User: The target is a bacterial thioredoxin-dependent peroxiredoxin.

Target sequence: MKKIYLLFITLFTVLFQSNAQDVAQTANDINPLLIGQNIPEVLLKTADNKEVSLIDMVKKQPTVIVFYRGGWCPYCNKQLSGLGKISADLVEMGYQILAISPDKPENLQVTFEKHKMTYTLLSDSKMDAARKFGIAFQVDDATLEKYKSYNIDLVDASGNSHNQLPVPSVFFVDKTGEIKFEYVNPDYSVRISDSLLMSAAKSLLEEN

Starting nanobody, numbered sequentially: EVQLVESGGGLVQAGGSLRLSCVASGIDKKMNNMAWYRQPPGNERDWVATIMGDMKDYADSVKGRFTVSRDNAKNTLYLQMNSLEPEDTATYYCWDDSAKIWGQGTLVTVSS

The two are predicted to dock like this:
């Protein structure tokens, strides 16, 4: 009787620990992947609704992954505009740029038309990539009500009912899938500067 | 159906000021997430300013010189442009994020 009870308590404790990290309660509670870790396998959608593998894309060349909140977000549109101005330089250096958001595929076409960029937009509409990178958080009810007053509907933006967002992040990933640099800021109004991003890009190429 | 009409463009000397207006018509909803973009001659469209509720943000090249504002009673978005430079020469467009539409644009030419 007592021995079986101890075994059940131990097993129960292990099961609780496995559920703690999928989606953070707030942006400040995230647990991102770290430098030296490999990116996860995840499937994403293109703007024309075609499925692609993040790992397969990364294996082709050194990759700059940019997680943003969506085309509805003013801070993201500022960032995407700045990224559009430096993207040709990054491509000439040998990088590809993948910008990932929870926007549904058809909303990526709108974002493309606004910015006329040469980098790739990908849909993580189900938040699979953001959760596996450890940057997903649940948007609280007060914030959702505030967004409604701005005509922002996260369910409509993603085409899913989760009401989750990624913390805006940048990851530099090599062709083996290893993270070489990251910038992760829970304050969604602050983004990596173009100069810091370019400096990281240059330094990583010089390291081998 | 929402339509956006910009006005207030024209020729101005460097250092001058202009105020652009974007009047929305056919509105059945609040226009709380709006932006200004500009397209310099022979170049791609660039983001200039955004207003979302009380939040305002600007491209670095215009910060401190341009001010975005909104008059909800008139369904009008404004862009006050001060200390204009020749590099500000462009066609200016307003954008309504909720309706996903552009205005037709208004040309601003800044002479040296």
């Amino acid at each position: 009787m007592k021995k079986i009870y101890l075994l059940f308590i131990t097993l129960f404790t292990v099961l609780f620990q496995s559920n703690a990290q999928d989606v953070a309660q707030t942006a400040n509670d995230i647990n991102p992947l770290l430098i030296g870790q490999n990116i996860p396998e995840v499937l994403l959608k293109t703007a024309d609704n075609k499925e692609v593998s993040l790992i397969d894309m990364v294996k082709k060349q050194p990759t700059v992954i940019v997680f943003y909140r969506g085309g509805w977000c003013p801070y993201c549109n500022k960032q995407l505009s700045g990224l559009g101005k430096i993207s040709a330089d990054l491509v000439e250096m040998g990088y590809q740029i993948l910008a990932i958001s929870p926007d549904k595929p058809e909303n990526l076409q709108v974002t493309f038309e606004k910015h006329k960029m040469t980098y790739t937009l990908l849909s993580d509409s189900k938040m699979d990539a953001a959760r596996k990178f450890g940057i997903a958080f649940q948007v609280d009810d007060a914030t959702l009500e505030k967004y409604k007053s701005y005509n922002i509907d996260l369910v409509d933006a993603s085409g899913n009912s989760h009401n989750q967002l990624p913390v805006p992040s940048v990851f530099f990933v090599d062709k083996t899938g290893e993270i070489k640099f990251e910038y992760v800021n829970p304050d969604y109004s602050v983004r990596i500067s173009d100069s810091l991003l370019m400096s990281a890009a240059k330094s990583l190429l010089e390291e081998n | 159906e929402v339509q956006l009409v910009e006005s207030g463009g024209g020729l101005v000397q460097a250092g001058g000021s202009l105020r652009l207006s974007c009047v929305a018509s056919g509105i059945d909803k609040k226009m709380n997430n709006m932006a200004w973009y500009r397209q310099p001659p022979g170049n791609e469209r660039d983001w200039v300013a955004t207003i979302m509720g009380d939040m305002k943000d600007y491209a670095d090249s215009v910060k401190g010189r341009f001010t975005v504002s909104r008059d909800n009673a008139k369904n009008t978005l404004y862009l006050q442009m001060n200390s204009l430079e020749p590099e500000d020469t462009a066609t200016y467009y307003c954008w309504d994020d909720s309706a996903k539409i552009w205005g037709q644009g208004t040309l601003v030419t800044v002479s040296s």

Reply: All the structures and binding outcomes here come from computation, and none has been measured.

User: The first trial is W95→E, in the binder's CDR3. What happens?

Reply: It underperforms the starting design in silico. W95 lies against the target's V110 and K114, while glutamate offers only a salt bridge to K114. That charge pair apparently cannot replace the ring's broad nonpolar contact, so W95 stays.

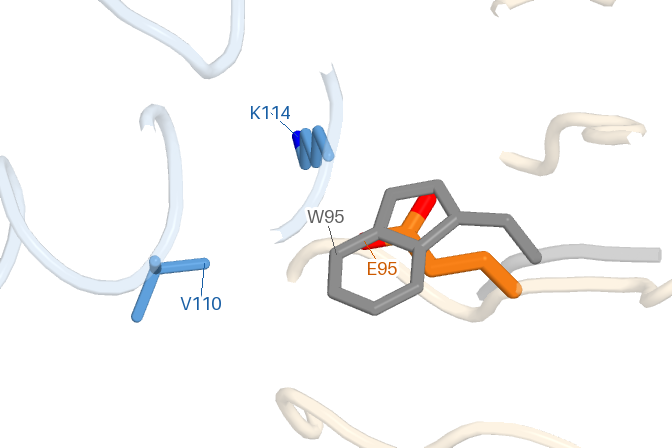
W95→E beside target V110 and K114, with the old side chain gray, the new one orange and target residues blue. In every panel, a dashed line is a polar contact in that particular model; the description keeps to bonds found in a majority of the models.

User: What about K30→Q, in CDR1?

Reply: The predicted effect is neutral. Either side chain only grazes the target's N151, so there seems little to gain or lose. K30 is kept.

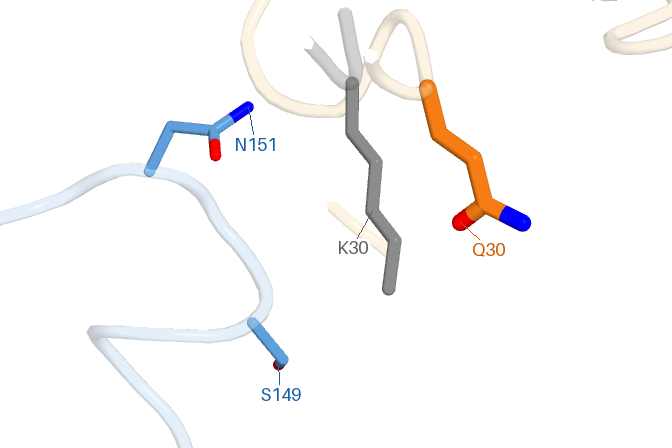
K30→Q near target S149 and N151.

User: And K29→N, next door?

Reply: The calculation favors it, and it becomes the current lead. K29 has no consistent partner, whereas asparagine hydrogen-bonds to the target's N151. The binder's N32 also switches from target S149 and Y150 to N151, and its M31 settles against Y150. The gain may come from the new bond, the loop's rearrangement or both.

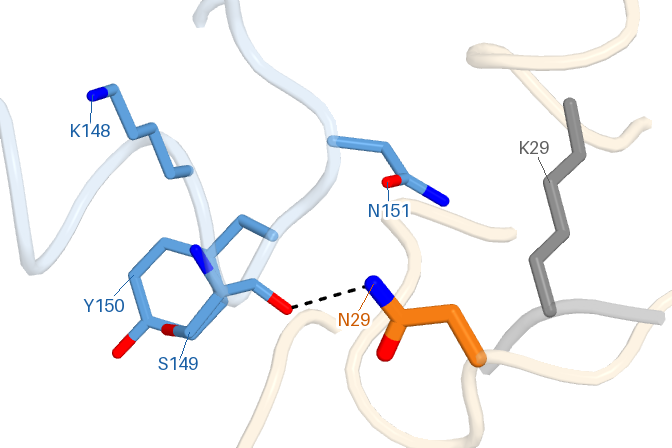
K29→N near target K148, S149, Y150 and N151, with the old binder superimposed on the new pose.

User: How do N29→K, M55→L in CDR2 and D97→Y in CDR3 fare together?

Reply: They underperform badly in silico and are dropped. In the current lead, N29 bonds to target N151, M55 covers P74 and Y75, and D97 forms a salt bridge with K114. The variant cannot be placed reliably on the target, and no single mutation can be blamed.

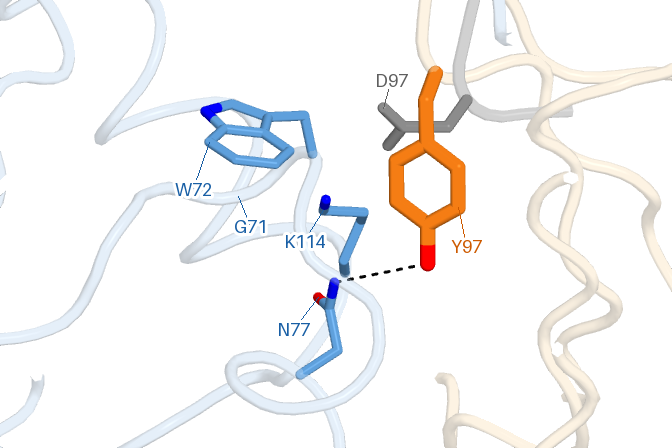
D97→Y with target G71, W72, N77 and K114.

User: What does N33→D do in CDR1?

Reply: Its predicted effect is strongly negative. N33 hydrogen-bonds to the backbone of the target's W72, and with aspartate no dependable binding mode emerges. Aspartate is similar in size but charged and unable to donate a hydrogen bond, which may matter this close to the target's backbone.

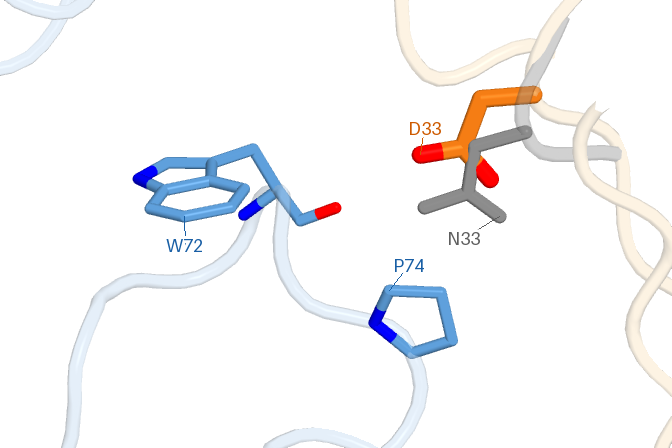
N33→D beside target W72 and P74.

User: And N33→R?

Reply: Arginine is heavily disfavored by the calculation. It gives up the W72 bond, reaching instead to the backbone of target Y150 and N151 and resting against Y150 and I152. Meanwhile the binder's M31, N32 and M55 lose their contacts with Y150, N151 and Y75, respectively. The long side chain seems to unsettle its neighbors, and N33 stays.

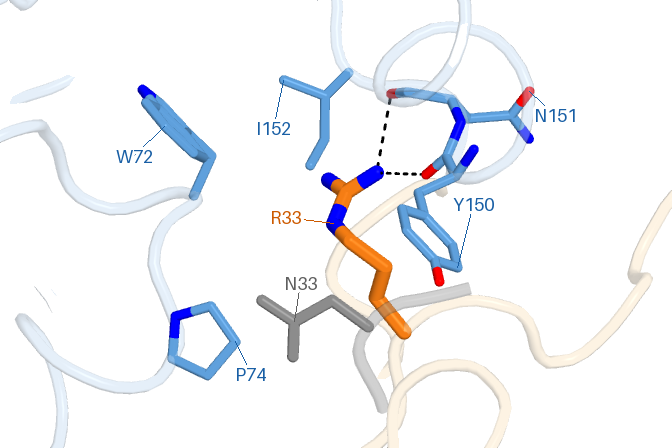
N33→R among target W72, P74, Y150, N151 and I152.

User: What comes of N32→H?

Reply: It performs on a par with the current lead in silico and is not adopted. Histidine loses the hydrogen bond to target N151, only brushing that residue and Y150. Elsewhere, the binder's W47 and T50 reach target N77, and its D60 pairs with K78, which may compensate.

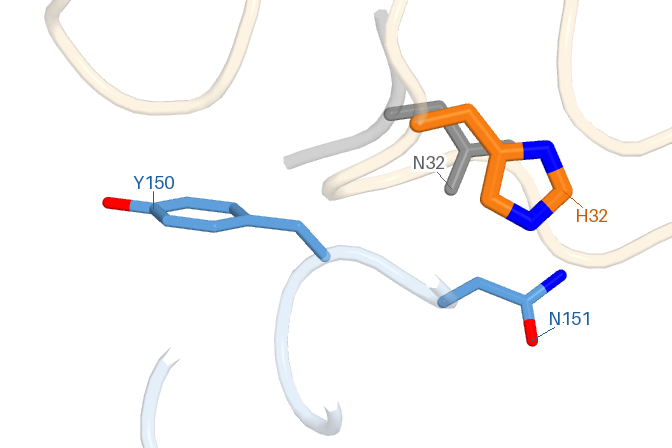
N32→H near target Y150 and N151.

User: Next are N29→S, D57→Y in CDR2 and S98→Y in CDR3, all at once.

Reply: The predicted effect is sharply negative, and the set is discarded. The mutations replace N29 and S98, which both touch target N151, and D57, which forms a salt bridge with K78. The modelled complex is too uncertain to show what the new side chains do or which is responsible.

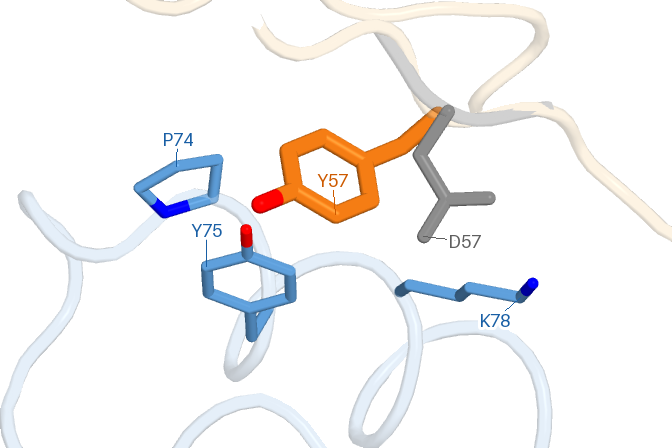
D57→Y near target P74, Y75 and K78, with the variant superimposed on the earlier design's pose.

User: Back in CDR3, what about W95→Q?

Reply: It underperforms by a wide margin in silico. The tryptophan's contacts with target V110 and K114 give way to no trustworthy pose at all. Together with the glutamate result, this suggests that the site needs a large nonpolar surface, so W95 remains.

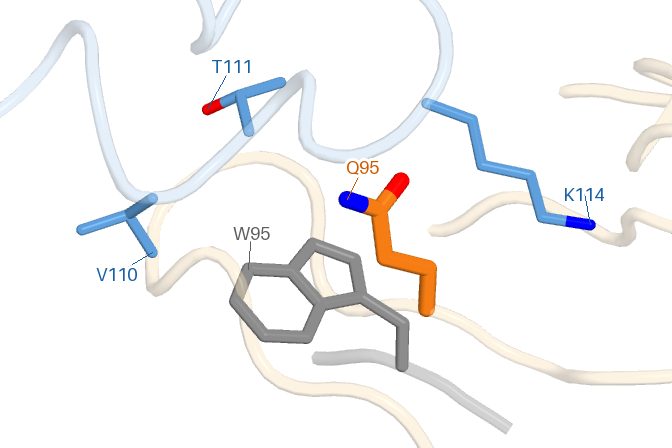
W95→Q beside target V110, T111 and K114.

User: How does D57→Q do?

Reply: The calculation has no preference, so the current lead stands. Glutamine trades the salt bridge to target K78 for contact with Y75. The binder's N32 returns from N151 to S149 and Y150, and its M31 leaves Y150. The salt bridge appears to be replaceable.

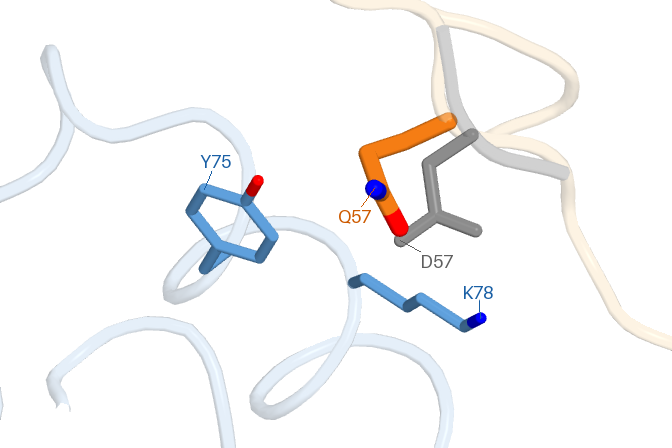
D57→Q with target Y75 and K78.

User: And D57→L?

Reply: Leucine outperforms by a wide margin in silico, making this the current lead. It also gives up target K78, but nestles against both P74 and Y75. CDR1 shifts just as it does with glutamine, so the likelier source of the gain is a hydrophobic side chain fitting the proline and tyrosine rings.

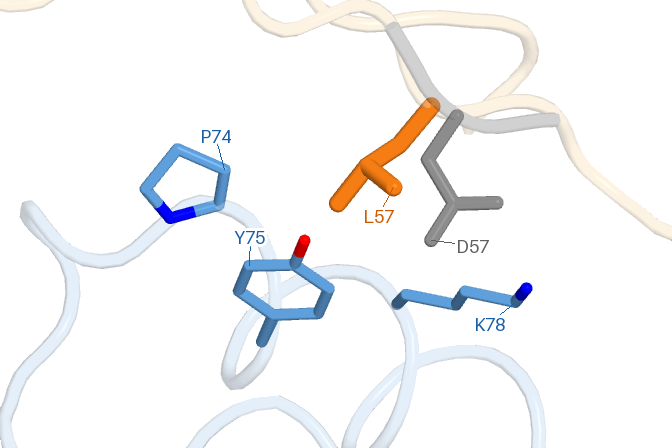
D57→L with target P74, Y75 and K78.

User: On that background, what does N32→F do?

Reply: The predicted effect is negligible, and it is not kept. Phenylalanine lies along target S149 and Y150 but loses asparagine's hydrogen bond to the S149 backbone. The binder's Y37 gains contact with H115 and its S98 bonds to N151, so the exchanges may cancel out.

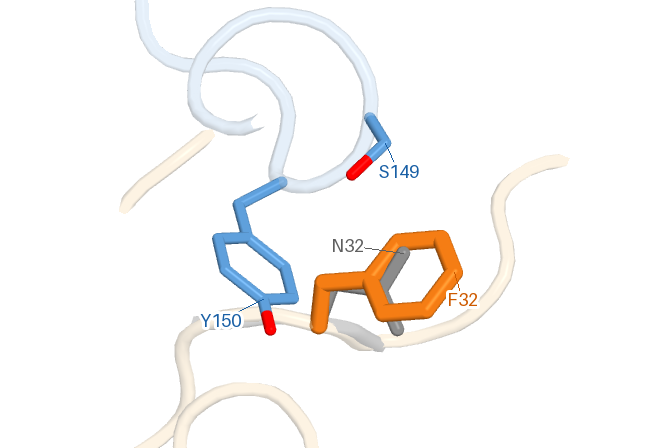
N32→F beside target S149 and Y150.

User: What happens with M55→Q, L57→Y and S98→K combined?

Reply: The combination is strongly disfavored by the calculation and set aside. Q55 lets go of target P74 and Y75, although Y57 still touches both and K98 still touches N151. The binder's W47 loses S81, while its D60 gains a salt bridge to K78. Losing nonpolar cover at position 55 is a plausible cause, but this trial does not isolate it.

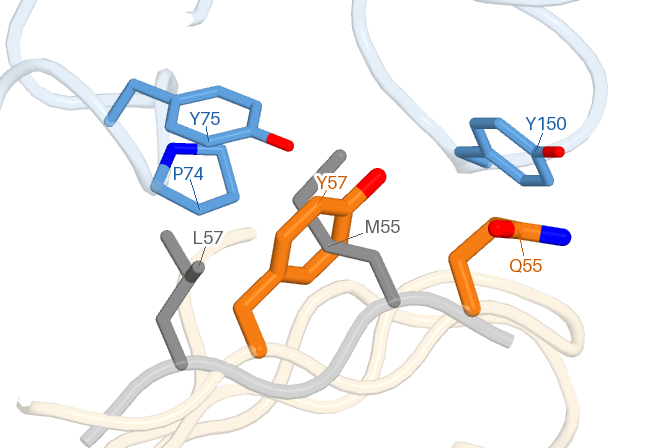
L57→Y and M55→Q near target P74, Y75 and Y150.

User: What about N33→F?

Reply: It underperforms the current lead in silico. The ring contacts target W72, P74 and I152 but cannot make the hydrogen bond to the W72 backbone, and the binder's R45 loses its bond to the E113 backbone. As with aspartate and arginine, the result points to a specific need for asparagine's compact, neutral amide.

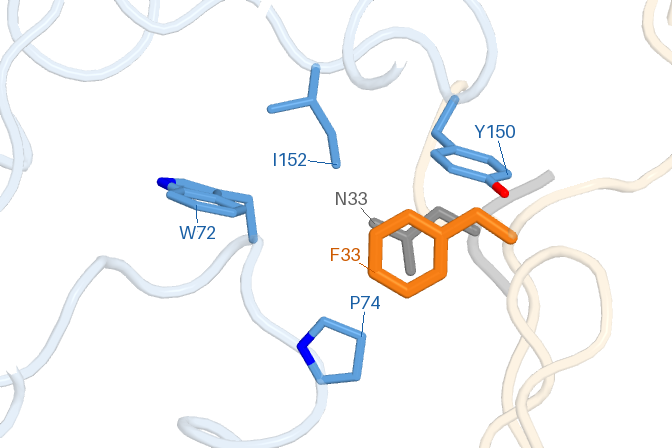
N33→F among target W72, P74, Y150 and I152.

User: How do N29→D, M52→F in CDR2 and S98→T fare?

Reply: Their joint predicted effect is very negative, so none is retained. N29 rests against target N151 in the current lead, and D29 only skims it. F52 keeps methionine's partners, P74, Y150 and I152, and T98 stays against N151. The binder's R45 loses its bond to the E113 backbone. These modest changes do not readily explain so large a drop.

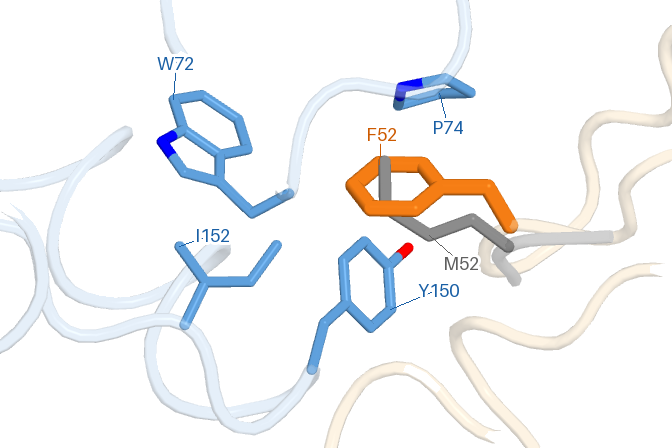
M52→F among target W72, P74, Y150 and I152.

User: And G53→W, M55→L and L57→V, all in CDR2?

Reply: The calculation disfavors the set, leaving the current lead in place. W53 leans on target Y150, which glycine hardly reaches. L55 and V57 both keep P74 and Y75, and K78 gains contact with V57 and a salt bridge to the binder's D60. Added contacts need not mean a better fit, and these do not reveal which mutation is costly.

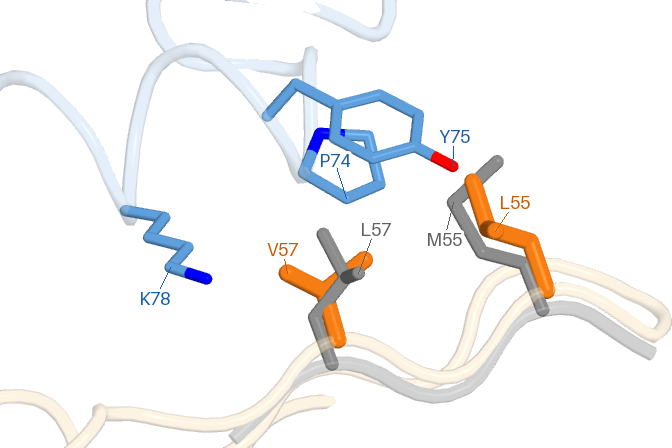
L57→V and M55→L beside target P74, Y75 and K78.

User: What does N32→Y do?

Reply: It matches the current lead in silico and is not taken forward. Tyrosine keeps contact with target Y150 but loses the S149 backbone bond. As with phenylalanine, the binder's Y37 reaches H115 and its S98 bonds to N151. Position 32 appears tolerant, with no net reward for an aromatic ring.

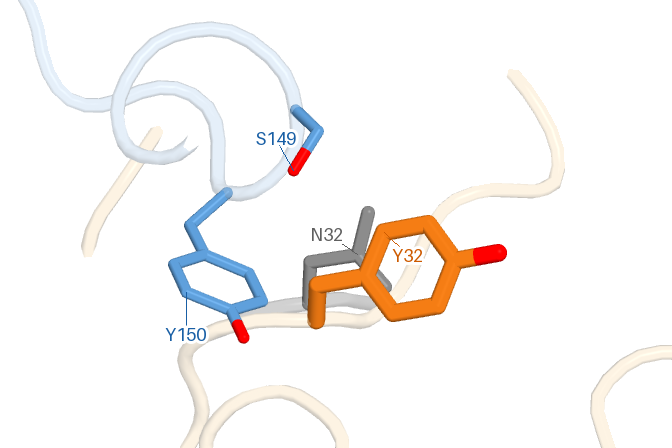
N32→Y beside target S149 and Y150.

User: What about N32→G, M55→L and D97→Q together?

Reply: The predicted effect is positive, and all three are carried forward. G32 gives up the bond to target S149 and scarcely reaches Y150, but the binder's M31 moves against that ring. L55 preserves contact with P74 and Y75. Q97 replaces the K114 salt bridge with a hydrogen bond and also lies against W72. That added reach may help, though the credit cannot be divided among the mutations.

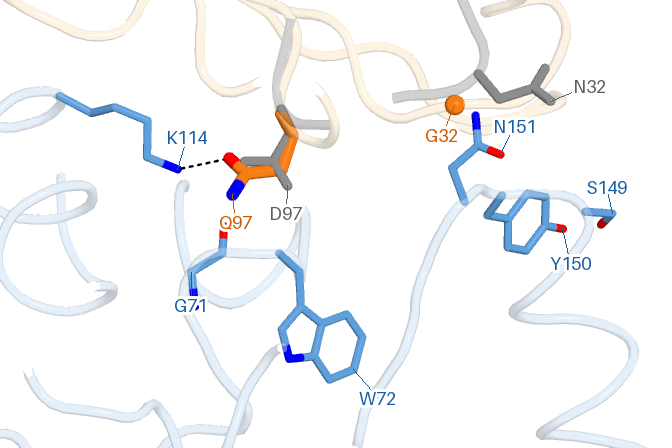
D97→Q and N32→G with target G71, W72, K114, S149, Y150 and N151.

User: Which design comes out best overall?

Reply: The one from that last trial, carrying K29→N, N32→G, M55→L, D57→L and D97→Q. It far outperforms the starting design in silico, and its interface is predicted with confidence.

Final sequence: EVQLVESGGGLVQAGGSLRLSCVASGIDNKMGNMAWYRQPPGNERDWVATIMGDLKLYADSVKGRFTVSRDNAKNTLYLQMNSLEPEDTATYYCWDQSAKIWGQGTLVTVSS

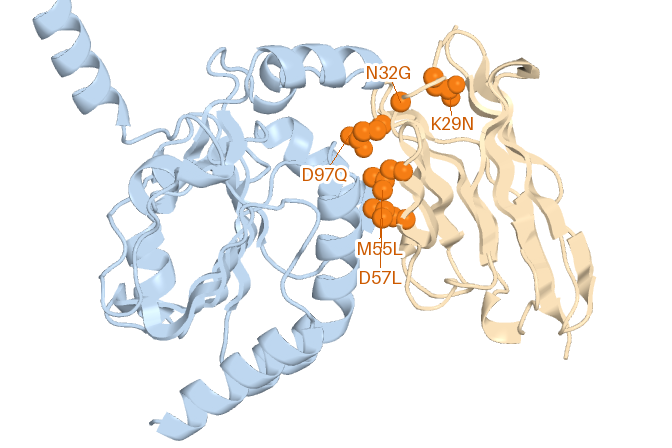
The whole final complex, with the target pale blue, the binder pale orange and the side chains that differ from the start as orange spheres.

User: So what does this target want from a binder?

Reply: The predictions favor nonpolar cover over the target's P74 and Y75, supplied by binder L55 and L57, with T50 and M52 also on P74. The clearest single gain comes from leucine at 57, even at the cost of a salt bridge.

They also favor tryptophan at binder position 95, against target V110 and K114, and asparagine at 33, bonded to the W72 backbone. Binder Y37, W102 and Q97 surround K114, while framework R45, D46 and W47 meet target E113, K85 and K78, respectively.

Near target Y150 and N151, the calculation prefers asparagine to lysine at binder position 29, although in the final model it is D28's backbone that bonds to N151. Binder M31 and M52 cover Y150, and positions 30 and 32 tolerate the single mutations tried.

The predictions argue against polar replacements for W95 and against charged or bulky residues at 33. Glutamine at 55 and tyrosine at 57 are also suspect, though they appear only in disfavored combinations.